Engineer: A methionine on a target helix sits amid the side chains of this nanobody. What are the two proteins?

Analyst: The target is a pentapeptide repeat-containing protein from an unclassified Gemella, possibly just one domain. All structures and binding effects here come from computation, and none from laboratory measurement.

Engineer: The target sequence is: MSQTELNEMIEKHRLWLNNEVGGVRLNLSGAYLSDADLRYANLSDANLSDANLRYANLRNADLNYANLRYVKAIAFIEYMAKDYDEKH

The starting nanobody, numbered sequentially, is: QVQLVESGGGLVQAGDSLRLSCAASGRTDSILDMAWFRQAPGKEREFVAAILWSDGDTYYADSVRGRFTISKDNAKNTVNLRMNSLKSEDTAIYYCAALVQEPDEETGRTELQVYWGQGTQVTVSS

How do they meet?

Analyst: That methionine, M80, lies with F76, I77 and Y84 on a helical face covered by the binder's framework and CDRs. CDR2 reaches the target's R54 and K72, while CDR3 follows the target loop from Y65 to L68. This design is our first template, the one each variant is compared with until another replaces it.

Engineer: What happens with L52R, L99V and L112H in the binder?

Analyst: The modelled interface deteriorates, and the variant has no reliable pose. In the template, L52 lies against the target's K72, L99 against F76, Y79 and M80, and L112 against L63, L68 and Y79. Charge repulsion at 52 or poorer hydrophobic cover could be responsible, but the effects cannot be separated.

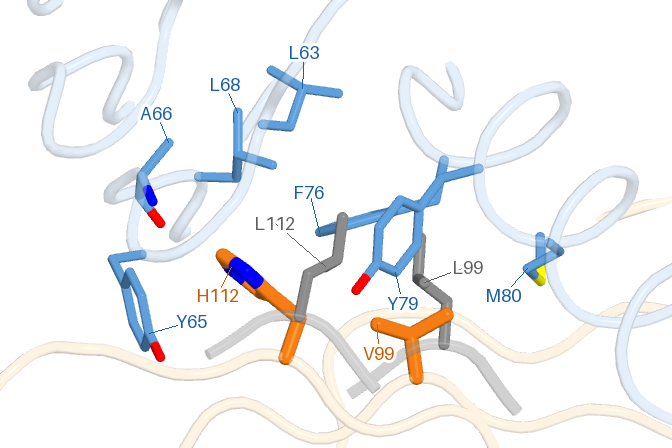
Binder substitutions L112H and L99V near the target's L68, F76, Y79 and M80, with old side chains gray, new ones orange and target residues blue. These views use one predicted model apiece and draw its polar contacts as dashes; the text goes by what most predictions agree on, which may be fewer bonds.

Engineer: And L52W, T58S and T110L?

Analyst: The modelled interface improves greatly, making this the template. Where leucine met only the target's K72, W52 also spreads over R54, A73 and I74, as a broad ring can. S58 gains a backbone hydrogen bond to R54, and the binder's D57 adds a salt bridge to K72. L110 loses threonine's hydrogen bonds to Y65 and A66, so I suspect the gain comes from CDR2.

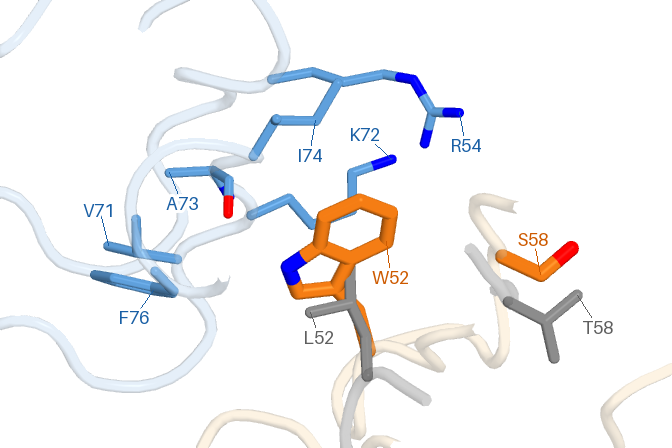
L52W and T58S beside the target's R54, K72, A73 and I74.

Engineer: What about W52I, D55Y and L110E?

Analyst: They are predicted to be very damaging. I52 only grazes the target's V71 and A73. Y55 hydrogen-bonds to the backbone of Y70, but both of the binder's salt bridges to K72 disappear. E110 makes a backbone hydrogen bond with Y65, apparently too little to compensate.

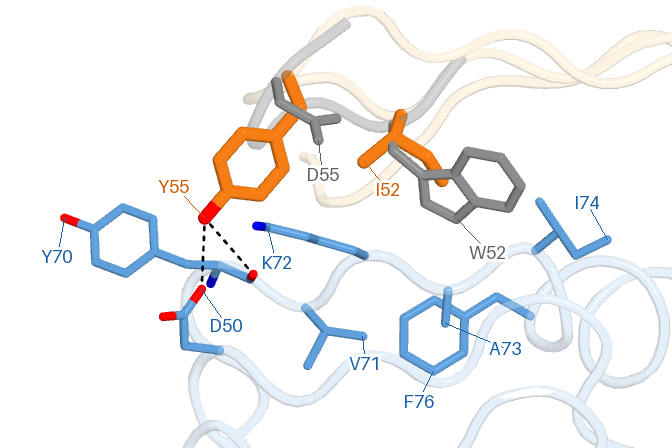
W52I and D55Y with the target's Y70, V71, K72 and A73.

Engineer: How does L32W fare alone?

Analyst: The modelled interface deteriorates sharply. Tryptophan keeps leucine's contacts with the target's L68 and F76 and adds R69, while the binder's W52 loses A73 and W116 loses H88. The bulk may nudge the binder out of place, though the contacts hardly explain so large an effect.

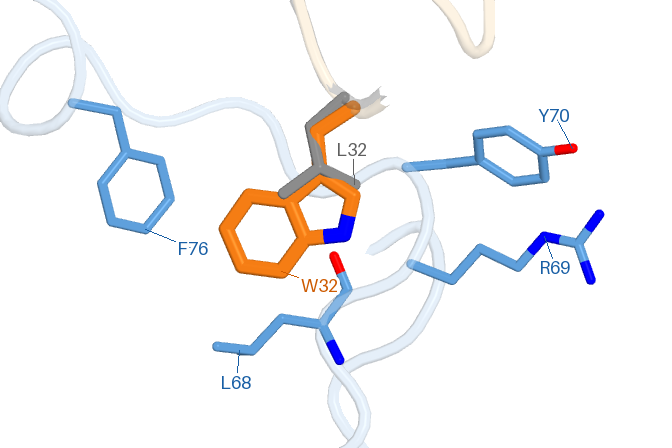
L32W among the target's L68, R69 and F76.

Engineer: Suppose we combine A35K, Y59S and L110V.

Analyst: That is predicted to be very harmful. Alanine at 35 touched the target's M80; lysine reaches I77 too, but brings a charge onto a hydrophobic patch. S59 gives up tyrosine's cover of I74 and I77, retaining a faint touch on I74. Either could be costly, and V110, like the leucine it replaces, makes only marginal contact.

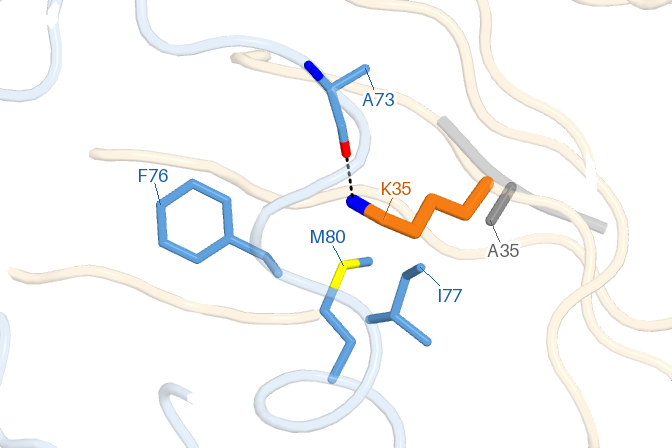
A35K facing the target's I77 and M80.

Engineer: What does Q101N do?

Analyst: It is predicted to be advantageous and becomes the template. Glutamine hydrogen-bonded to the target backbone at A66 and L68; asparagine keeps the L68 bond and still rests against that residue. The binder's L110 now lies against N67, while W52 loses R54. The shorter amide may let CDR3 settle more comfortably.

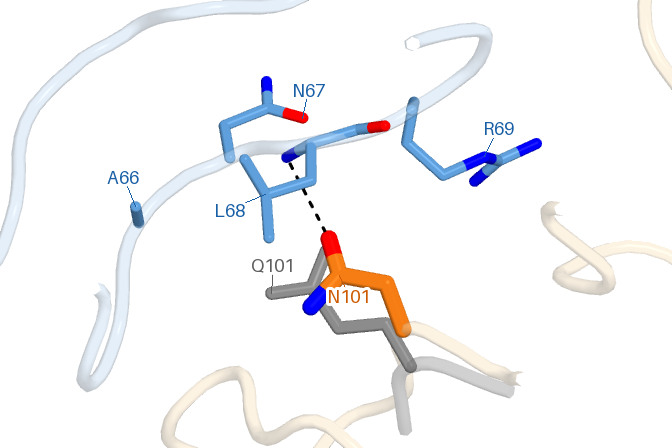
Q101N alongside the target's A66, N67 and L68.

Engineer: How about D57V, R109D and L110F?

Analyst: The modelled interface deteriorates badly. The binder's D57 formed salt bridges with R54 and K72, and R109 with D45; neither replacement holds a steady contact. Aspartate at 109 also puts a negative charge where a positive one suited the target. F110 leaves Y65 and N67 for D62 and N64, suggesting a displaced loop.

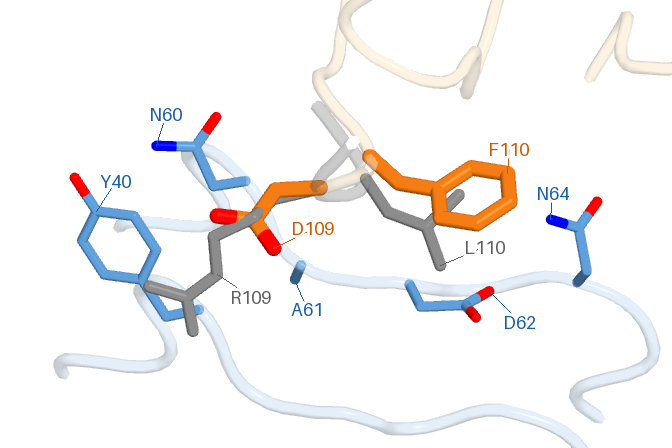
L110F and R109D near the target's N60, D62 and N64, with the old binder laid onto the new pose.

Engineer: And L110G by itself?

Analyst: The prediction is that it is strongly harmful. In this template, leucine touches the target's Y65 and N67 and shares a backbone hydrogen bond with Y65. Glycine merely brushes N60, A61 and D62, and the binder's N101 loses its hold on L68. Glycine's flexibility probably lets CDR3 wander.

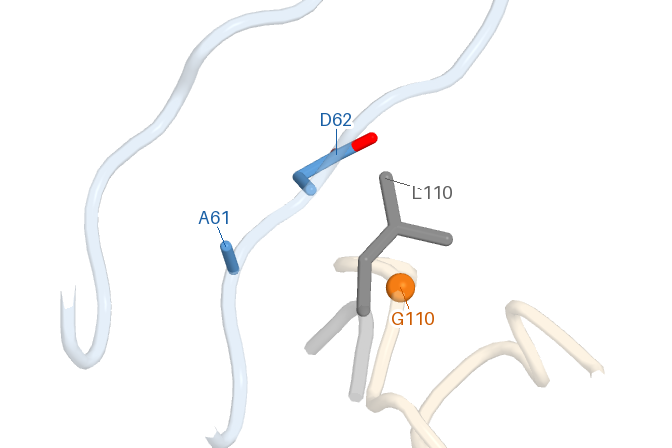
L110G near the target's A61 and D62, with the old binder laid onto the new pose.

Engineer: What about L110F by itself?

Analyst: It is predicted to be highly damaging. Phenylalanine preserves leucine's backbone bond and contacts, and additionally reaches the target's A66 and R69. Those contacts don't explain the outcome, but they show that touching more of the target need not help.

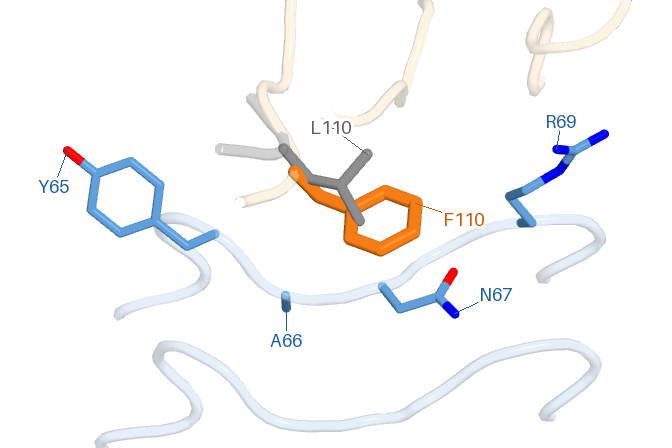
L110F against the target's Y65, A66, N67 and R69.

Engineer: What comes of N101Y, R109L and V114Y?

Analyst: A steep deterioration of the modelled interface, with no trustworthy pose. The substitutions remove the amide that bonded to the target's L68, the charge paired with D45, and a compact valine beside Y79, M80 and D83. The tyrosines may be too large, but that is only an inference.

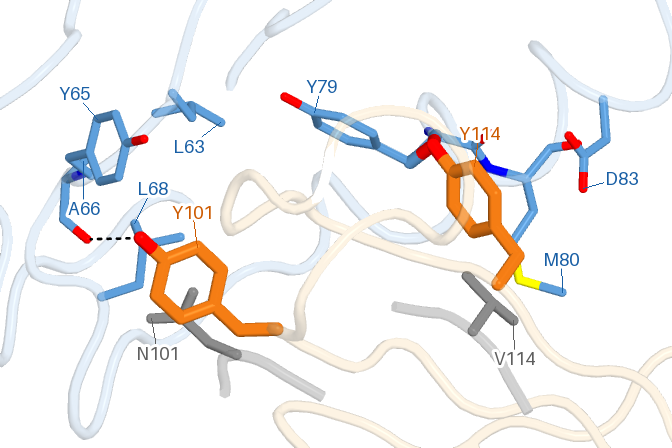
V114Y and N101Y near the target's L68, Y79, M80 and D83.

Engineer: And A50Y, S54D and R109L?

Analyst: These are predicted to be very harmful, and the pose shifts. Alanine at 50 touched the target's I77, whereas tyrosine also meets F76 and M80, perhaps acting as a wedge. D54 loses serine's contact with Y70 and only skims R69. L109 trades the D45 salt bridge and Y65 contact for a contact with N60.

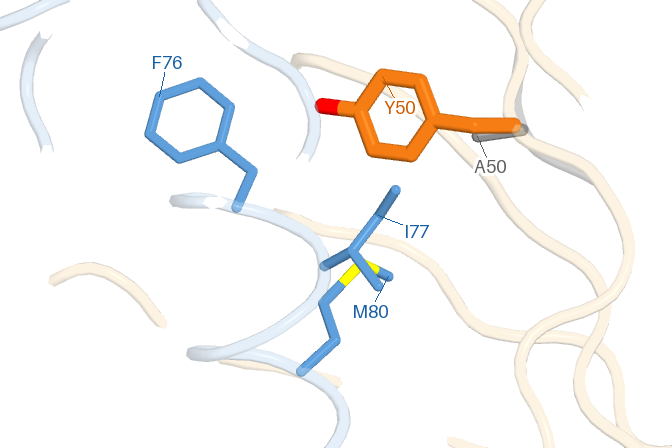
A50Y over the target's F76, I77 and M80, with the old binder laid onto the new pose.

Engineer: How do W52V, S58Y and L110W compare?

Analyst: The modelled interface deteriorates markedly. V52 abandons the target's K72, A73 and I74 and scarcely reaches V71, much as isoleucine did. Y58 lacks serine's backbone bond to R54. W110 adds A66 and R69, like the lone phenylalanine substitution, so any of these may contribute.

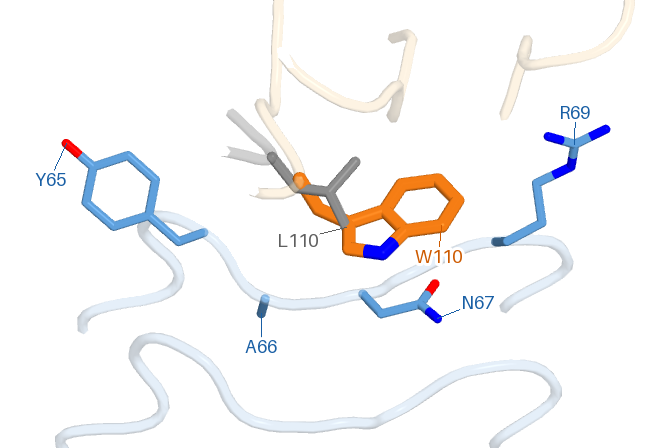
L110W beside the target's Y65, A66, N67 and R69.

Engineer: What is the effect of D29G?

Analyst: It is predicted to be harmful, though less so than those CDR3 changes. The binder's D29 makes a backbone hydrogen bond to the target's R69, while glycine keeps no lasting contact. Since glycine still has a backbone, the cause may be a looser CDR1.

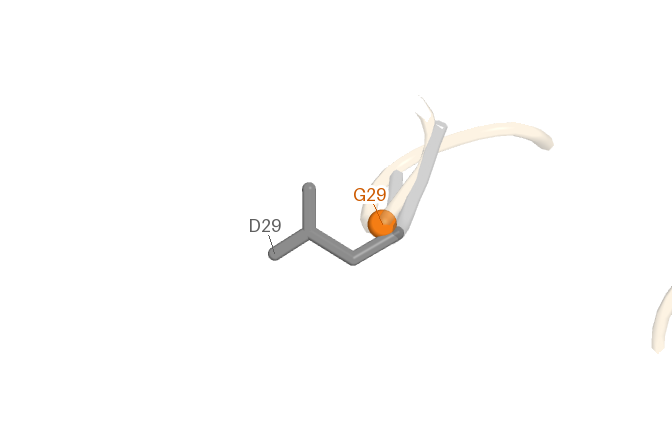
D29G, with no target residue close enough to be drawn.

Engineer: And D57Q, N101L and L110V together?

Analyst: They are predicted to be severely damaging. Neutral Q57 loses the salt bridges to the target's R54 and K72. L101 cannot supply asparagine's side-chain hydrogen bond and moves from L68 to L63. V110 pairs its backbone with L63 instead of Y65, so CDR3 seems to slip along the target.

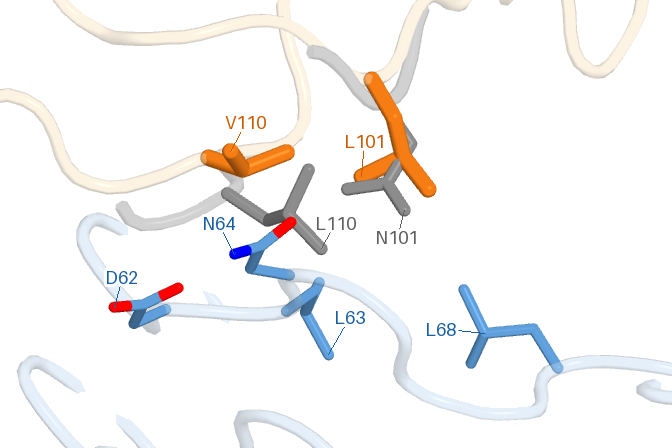
L110V and N101L near the target's L63, N64 and L68, with the old binder laid onto the new pose.

Engineer: What about L32I, A50V and V100T?

Analyst: The modelled interface improves, and this becomes the template. I32 keeps the target's L68 and F76, V50 keeps I77, and position 100 has no steady contact before or after. The binder's D33 gains M80 and W52 regains R54, although L110 stops resting on Y65. Small branched side chains may fit more snugly, but no single substitution can claim the gain.

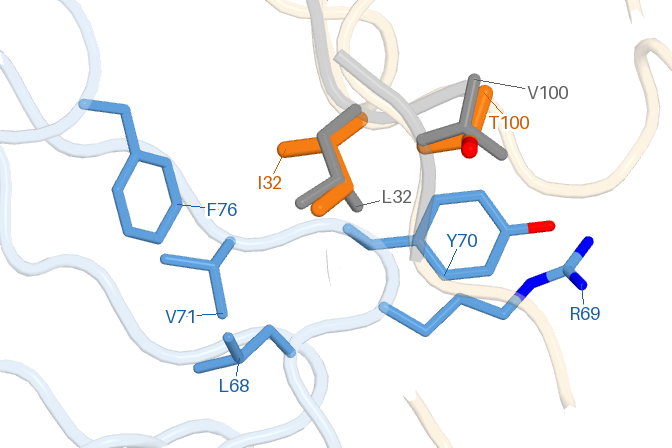
L32I and V100T with the target's L68, R69 and F76.

Engineer: And A35Y, V50T and L110Q?

Analyst: That combination is predicted to be very harmful and yields no dependable pose. Tyrosine may crowd the target's M80, which alanine touched, and threonine brings a hydroxyl toward hydrophobic I77. Glutamine replaces the leucine beside N67. Their separate effects are unknown.

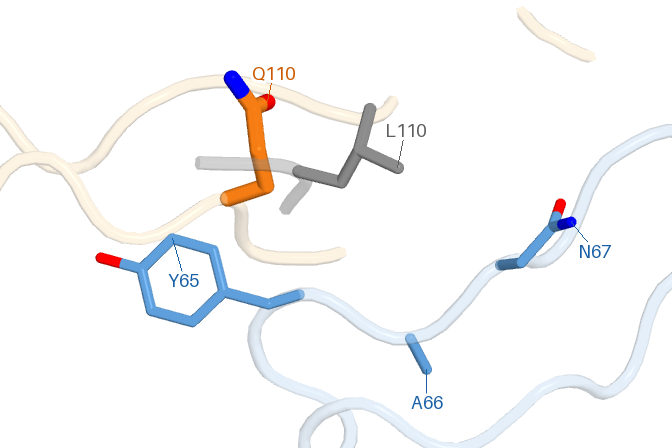
L110Q near the target's Y65, A66 and N67.

Engineer: Which design is best overall?

Analyst: The one carrying L32I, A50V, L52W, T58S, V100T, Q101N and T110L. Its predicted interface is confident and much improved over the start.

Its sequence is: QVQLVESGGGLVQAGDSLRLSCAASGRTDSIIDMAWFRQAPGKEREFVAVIWWSDGDSYYADSVRGRFTISKDNAKNTVNLRMNSLKSEDTAIYYCAALTNEPDEETGRLELQVYWGQGTQVTVSS

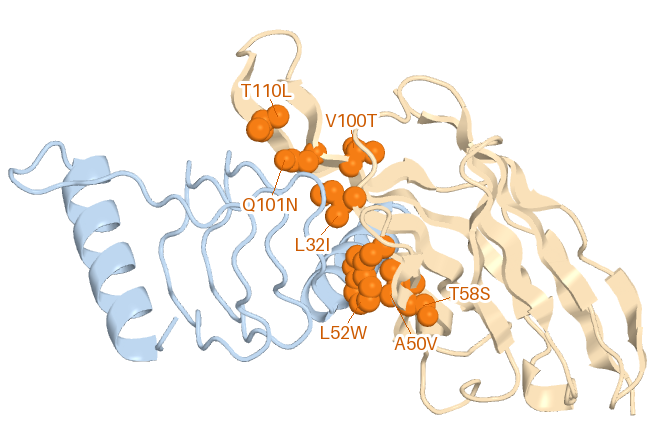
The whole final complex, with the target pale blue, the binder pale orange and side chains that differ from the start as orange spheres.

Engineer: So what does this target want from a binder?

Analyst: The predictions favor modestly sized hydrophobic side chains around the target's L68, F76, I77, Y79 and M80: the binder's I32, A35, V50, L99, L112 and V114. Aromatic F37, F47, Y59, Y95 and W116 extend that cover along the helical face, though the framework positions go untested.

In CDR2 they favor broad W52 over the target's K72 to I74, with acidic D55 and D57 meeting K72 and R54. In CDR3 they favor the short amide N101 bonding to the backbone of L68, positive R109 opposite D45, and leucine at 110 with its backbone paired to Y65.

The single substitutions argue against tryptophan at 32, phenylalanine at 110, and glycine at 29 or 110. The combined ones suggest, less firmly, avoiding bulk at 35 and 50, smaller side chains at 52, and the loss of the salt bridges.